The target is the transcriptional regulator MraZ, from Aeromonadales.

Target sequence: MFTGLLLSGTNDVSLDLKGRMAIPARYKELIKDESDGQLIVTRSLFDKCLWIYPTSEWENVVESLGALPTITDPLCRTIQRIVLGSAVFCSLDAQGRILIPQELRTEASLEKKAFLIGFNNKFELWSEENFKAQREIDNNLLMDACKSMESHSLLANLKL

Starting binder sequence: MTESARFRRLIAFLQGQLAEARATIRYSGDGGAVAHARPFREYLLQMISRLRRRLREAERAEAQ

Structure prediction before any mutation:
């Protein structure tokens, strides 16, 4: 039976002065089972956050990135450079923590307080500041959408 | 495509990336490019090592 990886939930997390972050307990067994306690941290393409993949899911990402026509398409080259080129191997330590390298912490504006979001095949790691800013943008988008949700072709029949 | 063929293809792709990173570290005069390539090389070595383990596992399963 094939079952896709479906990560969910928002978690308050904190980084220590060296950049170590405890992975919430509810994910630890999945990470051990699916990827031997190994994760890949890289930059997000779309948002001011980091992407964190179990290595089993990262294999699929590498396959997709390797298939991009990077010689003839500058966007494809840029996508590969950002996602593959920023990737760092991070293993759970004995205390269930990973070390987020300083360059990636600076890129995502990570300080002490952060939010770890399960999102299907990966986690997103957000600084407190960037998370709150993005939540405000999302809320404003929903306020506008609620005014015309019936006329939105893709959302008209959404069942919640 | 067999699992072993898939892993061989992934390894070959990453080996190409590794060769480029090594060339940058050894020959580039751009200090920023070299500083970026060093941690990337470490990532590539670790990922190739993992994929080689996955390849051996797939080869054993396929030989059964």
């Amino acid at each position: 039976m094939f079952t896709g990886l479906l990560l969910s939930g928002t978690n308050d997390v904190s980084l220590d002065l060296k950049g170590r972050m405890a992975i919430p307990a509810r994910y630890k067994e999945l990470i051990k089972d699916e990827s031997d306690g190994q994760l890949i941290v890289t930059r997000s393409l779309f948002d001011k956050c980091l992407w964190i993949y179990p290595t089993s899911e990262w294999e699929n990402v590498v396959e997709s990135l390797g298939a991009l026509p990077t010689i003839t398409d500058p966007l494809c080259r840029t996508i590969q450079r950002i996602v593959l080129g920023s990737a760092v191997f991070c293993s759970l330590d004995a205390q269930g923590r990973i070390l987020i390298p300083q360059e990636l912490r600076t890129e995502a504006s990570l300080e002490k307080k952060a939010f770890l979001i399960g999102f299907n095949n990966k986690f997103e790691l957000w600084s407190e500041e960037n998370f709150k800013a993005q939540r405000e943008i999302d809320n404003n988008l929903l306020m506008d959408a609620c005014k015309s949700m019936e006329s939105h072709s893709l959302l008209a029949n959404l069942k919640l | 495509m067999t699992e072993s063929a898939r892993f061989r293809r992934l390894i070959a792709f990453l080996q190409g990336q590794l060769a480029e990173a090594r060339a940058t570290i050894r020959y580039s005069g751009d200090g920023g490019a070299v500083a970026h390539a060093r941690p990337f090389r470490e990532y590539l070595l670790q990922m190739i090592s993992r994929l080689r383990r996955r390849l051996r596992e797939a080869e054993r399963a396929e030989a059964q």

All structures and binding effects here are computed predictions, with no experimental measurement behind them.

## Design 1

With serine in place of Phe7 and tyrosine in place of Phe13, both in the binder's first helix, is predicted binding better, worse or tied?

Result: Much worse. Phe7 only grazes the target's Glu59, but Phe13 lies against its Val62, Gly66, Gln80 and Leu84. The variant has no reliable pose. A hydroxyl may be unwelcome in that largely nonpolar patch, though either replacement could be responsible.

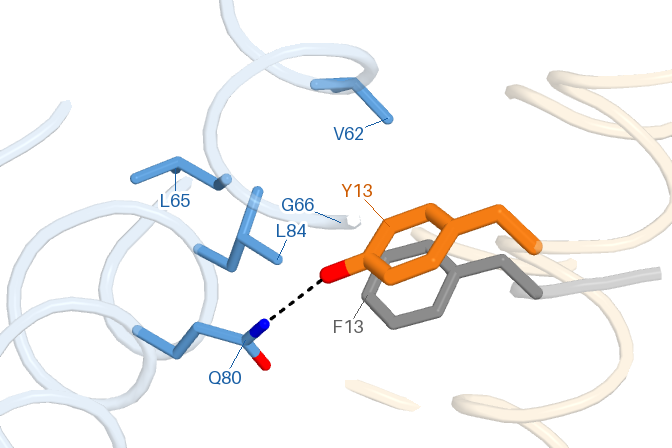
Tyrosine in place of Phe13 near target Val62, Leu65, Gly66, Gln80 and Leu84, with the old side chain gray, the new one orange and target residues blue. These views use one predicted model apiece and draw its polar contacts as dashes; the text follows the consensus of the predictions, so the two can differ.

## Design 2

In which direction do methionine in place of Gln17 and histidine in place of Arg53 push predicted binding?

Result: Downward. Met17 rests on the target's Leu84, as glutamine does. In the second helix, His53 gives up arginine's salt bridge to target Asp36, and the binder's Tyr43 loses touch with target Ile40 and Leu84. These losses may explain the decline.

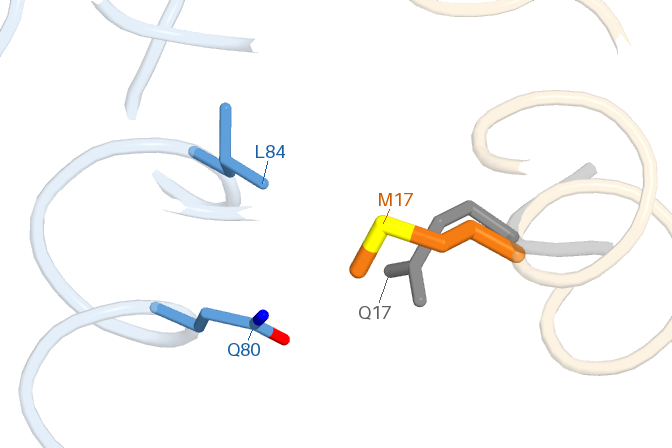
Methionine in place of Gln17, with target Gln80 and Leu84.

## Design 3

Do glutamine in place of Arg6 and glutamine in place of His36 impair predicted binding?

Result: Yes, severely. Arg6 forms a salt bridge with the target's Glu63 and a hydrogen bond with its Asn60, while His36, in the second helix, hydrogen-bonds to the backbone of target Gly85. The variant cannot be placed with confidence. Losing the positive charge beside Glu63 is one plausible cause.

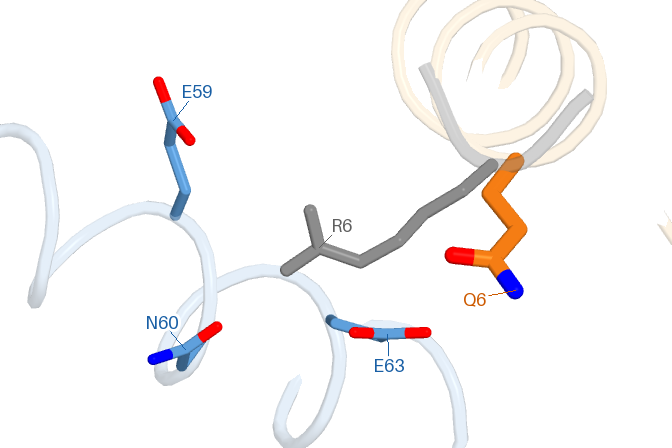
Glutamine in place of Arg6, laid onto the earlier pose, with target Glu59, Asn60 and Glu63.

## Design 4

Suppose the first helix has methionine in place of Leu10 and glutamate in place of Gln17. Is the binder predicted to become poorer?

Result: No, better, and this becomes the working design. Met10 keeps leucine's contacts with target Val62 and Glu63. Glu17 trades packing on target Leu84 for a salt bridge to Arg77, which the binder's Glu20 now also reaches. Phe13 gains target Leu65 and Leu14 gains Leu84, while Arg50 and Arg53 let go of target Gln38 and Asp36, respectively. The new charge pairing probably helps, but neither replacement is tested alone.

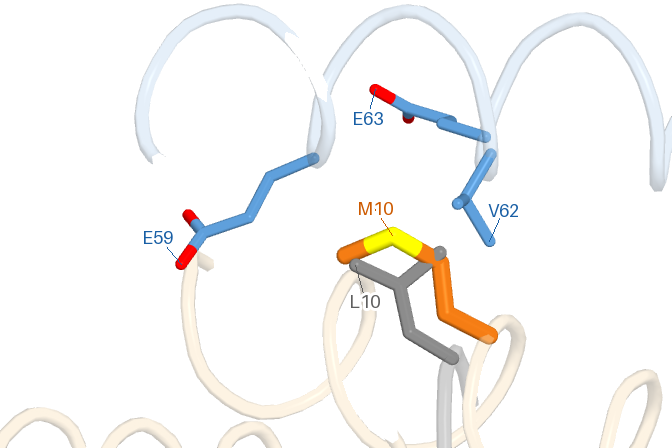
Methionine in place of Leu10, with target Glu59, Val62 and Glu63.

## Design 5

What is the verdict on glutamine in place of Phe13 and aspartate in place of Arg50: tighter, looser or the same predicted binding?

Result: Far looser. No dependable pose emerges. Glutamine removes the ring from the patch around target Val62 and Leu84. Arg50, in the second helix, hydrogen-bonds to target Thr55 and pairs with Glu59, which aspartate would tend to repel. Both changes could contribute.

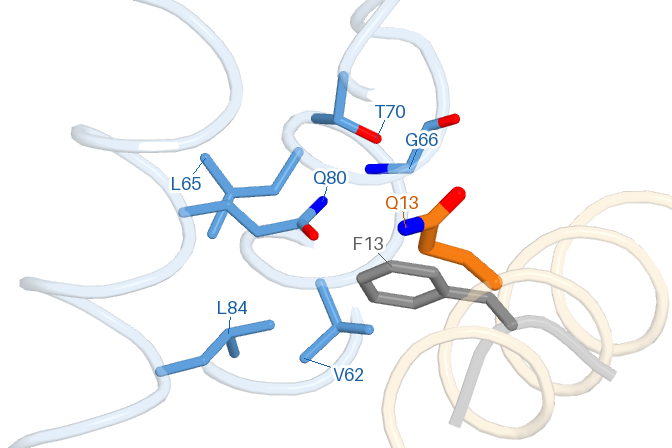
Glutamine in place of Phe13, with target Val62, Leu65, Gly66, Thr70, Gln80 and Leu84.

## Design 6

Is a variant with arginine in place of Pro39 predicted to bind better or worse than the working design?

Result: Better, and Arg39 is carried forward. Pro39, in the second helix, makes no lasting target contact, whereas the long, positive arginine reaches the target's Glu103. That salt bridge is the likely benefit, and removing a proline may also steady the helix.

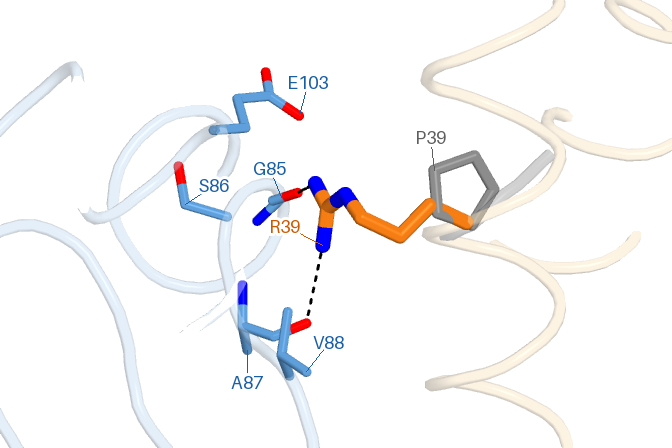
Arginine in place of Pro39, with target Gly85, Ser86, Ala87, Val88 and Glu103.

## Design 7

With glutamine in place of Tyr43 and glutamate in place of Arg54, both in the second helix, is predicted binding better, worse or tied?

Result: Much worse. Tyr43 hydrogen-bonds to the target's Trp58 and nestles against it, Leu84, Ala87 and Phe89. Arg54 pairs with target Glu59. The variant's pose is uncertain, perhaps because it both sheds a large ring and turns an attraction into a repulsion.

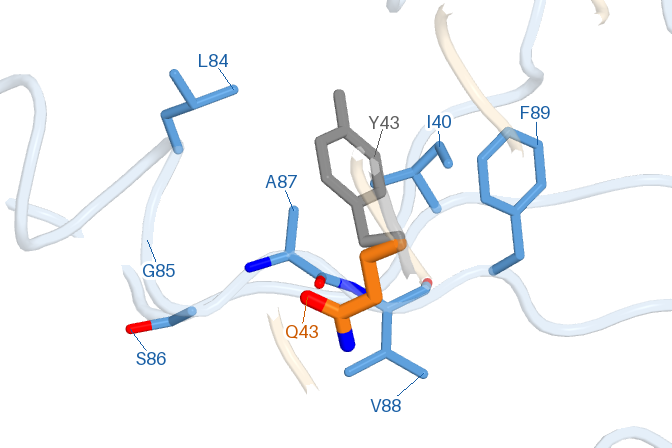
Glutamine in place of Tyr43, laid onto the earlier pose, with target Ile40 and the stretch from Leu84 to Phe89.

## Design 8

Which way do tyrosine in place of Arg6 and glutamine in place of Glu17 push predicted binding?

Result: Sharply downward. Neutral side chains cannot keep the salt bridges from Arg6 to target Glu63 and from Glu17 to target Arg77, and no trustworthy pose is found. The starting binder tolerates Gln17, so suspicion falls on position 6 or the combination.

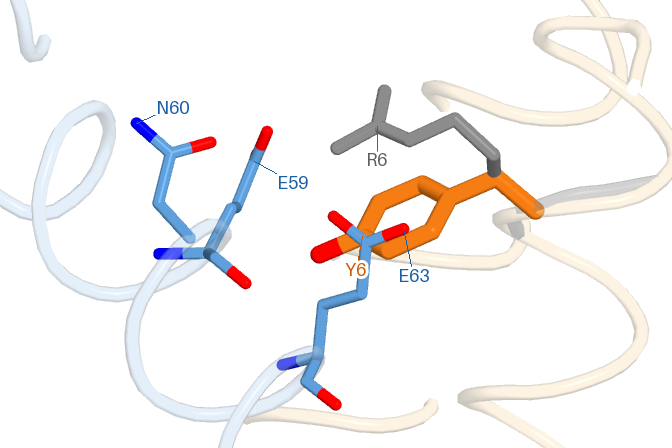
Tyrosine in place of Arg6, laid onto the earlier pose, with target Glu59, Asn60 and Glu63.

## Design 9

Do isoleucine in place of Leu14 and arginine in place of Glu20, both in the first helix, impair predicted binding?

Result: Yes, greatly. Leu14 sits against the target's Val62 and Leu84, and Glu20 pairs with its Arg77. The variant finds no convincing pose. Arg20 would set positive against positive, and isoleucine's branching near the backbone may fit less well.

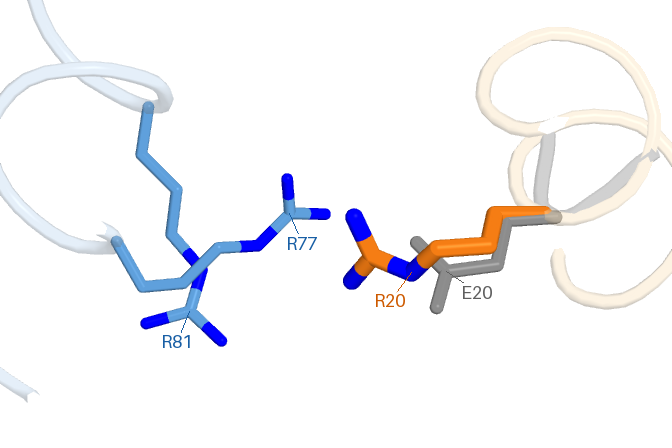
Arginine in place of Glu20, laid onto the earlier pose, with target Arg77 and Arg81.

## Design 10

Suppose the second helix has glutamine in place of Leu51. Is the binder predicted to become poorer?

Result: Yes, much poorer. Gln51 keeps leucine's contact with the target's Glu59 and even adds a hydrogen bond to it. However, binder Phe13 loses target Leu65, and Leu14 loses target Leu84. Leucine may help hold the two helices in position, which a polar side chain would do less well.

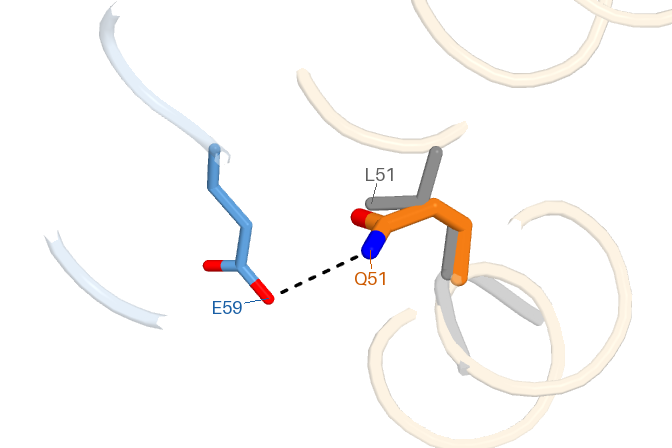
Glutamine in place of Leu51, with target Glu59.

## Design 11

What is the verdict on methionine in place of Phe40: tighter, looser or the same predicted binding?

Result: Looser. Both second-helix side chains touch the target's Leu84 and Gly85, and binder Glu17 gains a contact with Leu84. The contacts alone do not explain the drop, though a flat, rigid ring may cover this spot better than a flexible chain.

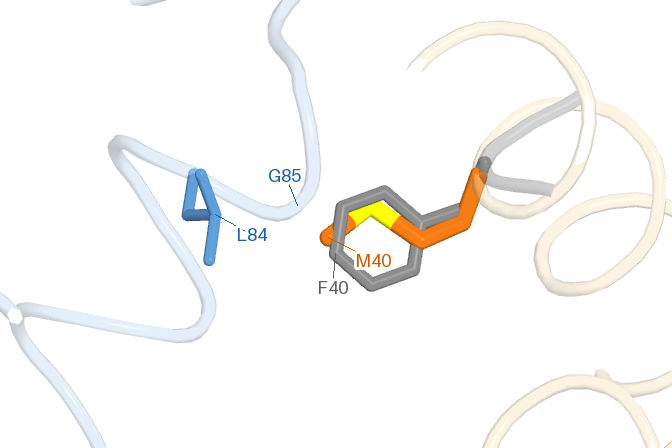
Methionine in place of Phe40, with target Leu84 and Gly85.

## Design 12

Is a variant with isoleucine in place of Phe7 predicted to bind better or worse than the working design?

Result: Worse. Phe7 just brushes the target's Glu59, and Ile7 has no persistent target contact. So small a loss hardly accounts for the outcome, and the ring may also support the binder's own fold.

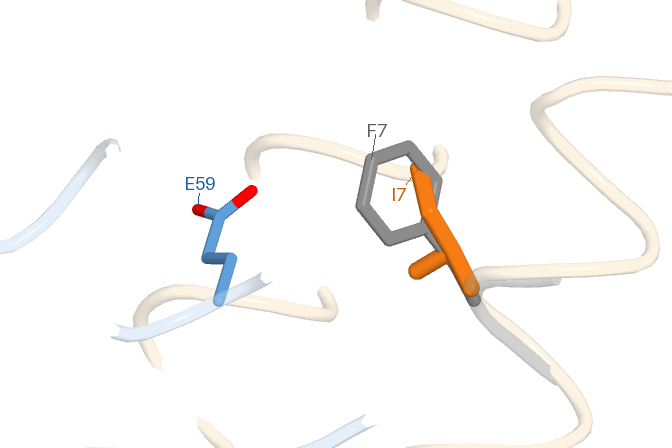
Isoleucine in place of Phe7, with target Glu59.

## Design 13

With glutamate in place of Arg22 and histidine in place of Arg50, is predicted binding better, worse or tied?

Result: Better, and both replacements join the working design. Position 22, in the first helix, has no steady hold on the target before or after. His50 exchanges arginine's contacts with target Thr55 and its salt bridge to Glu59 for a hydrogen bond to Glu59, and binder Leu51 no longer touches that glutamate. These contacts offer no clear reason for the gain, which could come from either replacement.

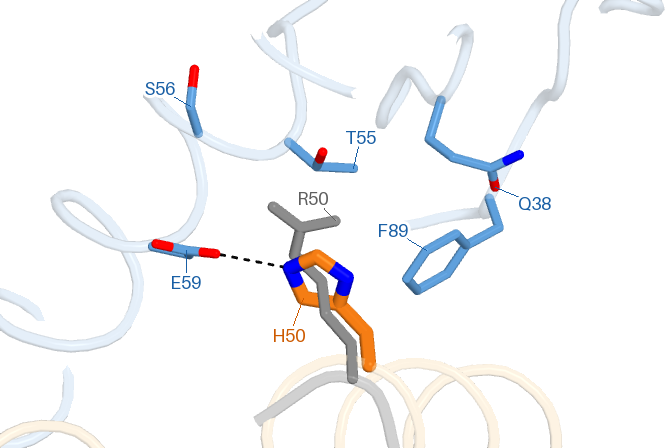
Histidine in place of Arg50, with target Gln38, Thr55, Ser56, Glu59 and Phe89.

## Design 14

In which direction do glutamate in place of Phe7 and asparagine in place of Phe13 push predicted binding?

Result: Steeply downward. Phe7 rests on the target's Glu59, whereas Glu7 brings a like charge close to it, as does binder Glu3 in this variant. Asn13 keeps none of the ring's contacts. Binder Arg6 and Met10 pick up Glu59, but Leu14 leaves target Val62 and Leu84, and Glu17 leaves Arg77. Repulsion and lost packing seem to dislodge the first helix.

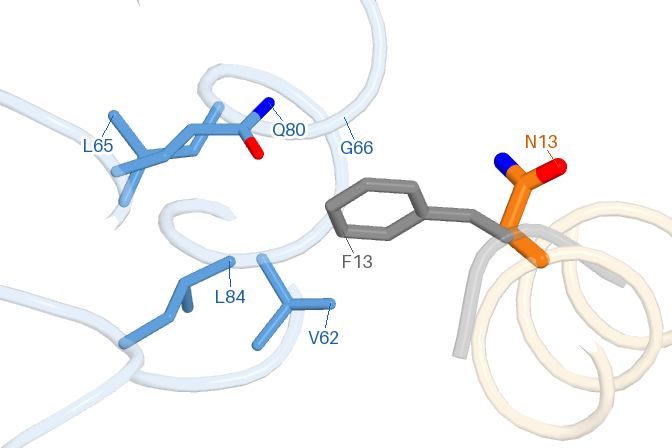
Asparagine in place of Phe13, with target Val62, Leu65, Gly66, Gln80 and Leu84.

## Design 15

Do histidine in place of Arg6 and tryptophan in place of Glu20 impair predicted binding?

Result: Yes, heavily. His6 touches and hydrogen-bonds to the target's Glu63, but lacks arginine's salt bridge and its bond to target Asn60. Trp20 abandons target Arg77 and finds no other steady partner. Losing charge pairs at both ends of the helix is the likely cost.

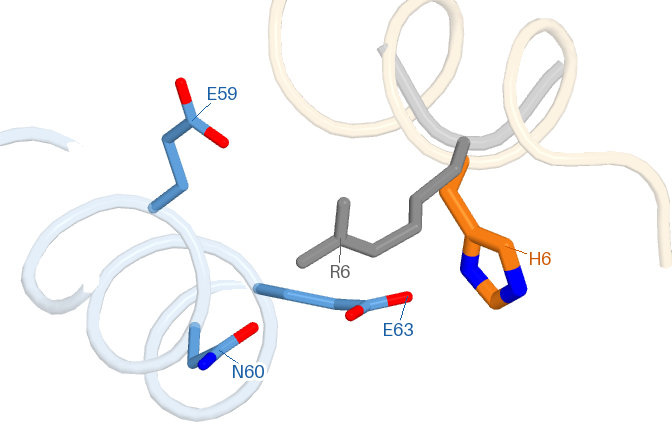
Histidine in place of Arg6, with target Glu59, Asn60 and Glu63.

## Design 16

Suppose the binder has arginine in place of Leu14. Is it predicted to become poorer?

Result: Yes, far poorer. Leucine fits against target Val62 and Leu84, while arginine only skims Val62. Binder Phe13 loses target Val62 and Leu65, Met10 shifts from target Glu63 to Glu59, and His50 gains target Phe89. A charged group appears to disturb this greasy patch.

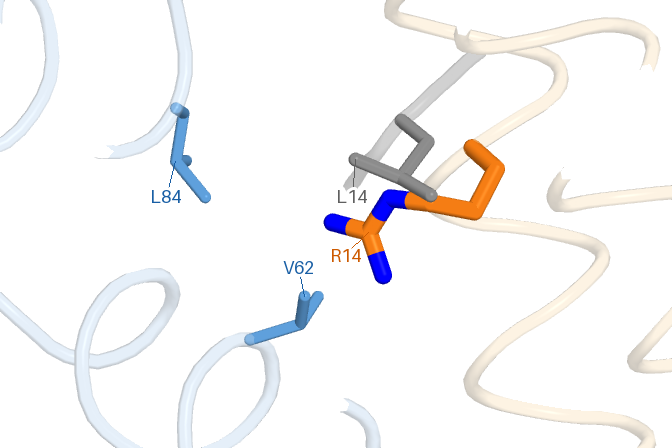
Arginine in place of Leu14, with target Val62 and Leu84.

## Design 17

What is the verdict on aspartate in place of Glu17 and tryptophan in place of Arg54: tighter, looser or the same predicted binding?

Result: Far looser. The variant has no credible pose. Aspartate keeps the negative charge but may be too short to reach the target's Arg77, and tryptophan cannot replace arginine's salt bridge to target Glu59. Their effects cannot be separated.

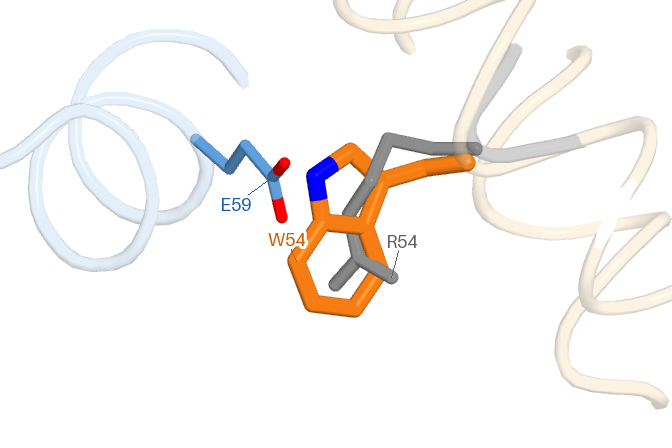
Tryptophan in place of Arg54, laid onto the earlier pose, with target Glu59.

## What does this target want from a binder?

Design 13 is the best overall, carrying Met10, Glu17, Glu22, Arg39 and His50. It has a confidently modelled interface and is predicted to bind far better than the starting binder.

Final sequence: MTESARFRRMIAFLQGELAEAEATIRYSGDGGAVAHARRFREYLLQMISHLRRRLREAERAEAQ

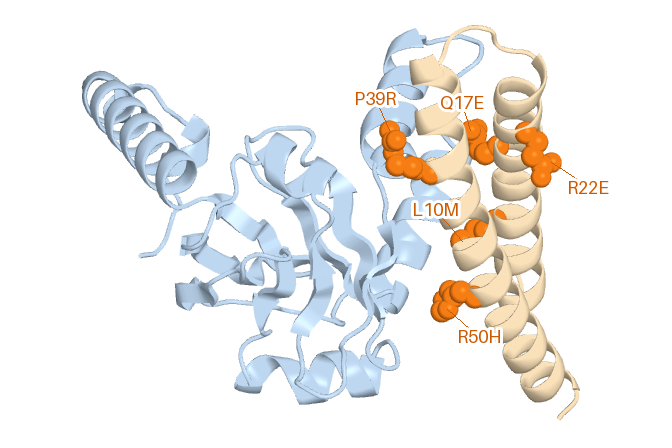
The final complex, with the target pale blue, the binder pale orange and side chains that differ from the start as orange spheres.

The predictions favor a nonpolar center. Binder Met10, Phe13 and Leu14 gather around target Val62, and Phe13, Leu14 and Phe40 cover Leu84. Binder Tyr43 and Met47 meet target Trp58 and Phe89, with tyrosine adding a hydrogen bond. Single replacements support keeping phenylalanine at binder positions 7 and 40 and leucine at 14 and 51.

Around that center, they favor complementary charges on long side chains: binder Arg6 for target Glu63, Arg39 for Glu103, Arg54 for Glu59, and Glu17 and Glu20 for Arg77. Only Arg39 is tested alone. Binder position 50 can do without a salt bridge, as histidine hydrogen-bonds to Glu59.

The predictions weigh against polar or charged replacements at binder positions 14 and 51. With less certainty, since the evidence comes from paired replacements, they also disfavor altering Phe13 or Tyr43, placing acids near target Glu59, and putting a positive charge opposite target Arg77.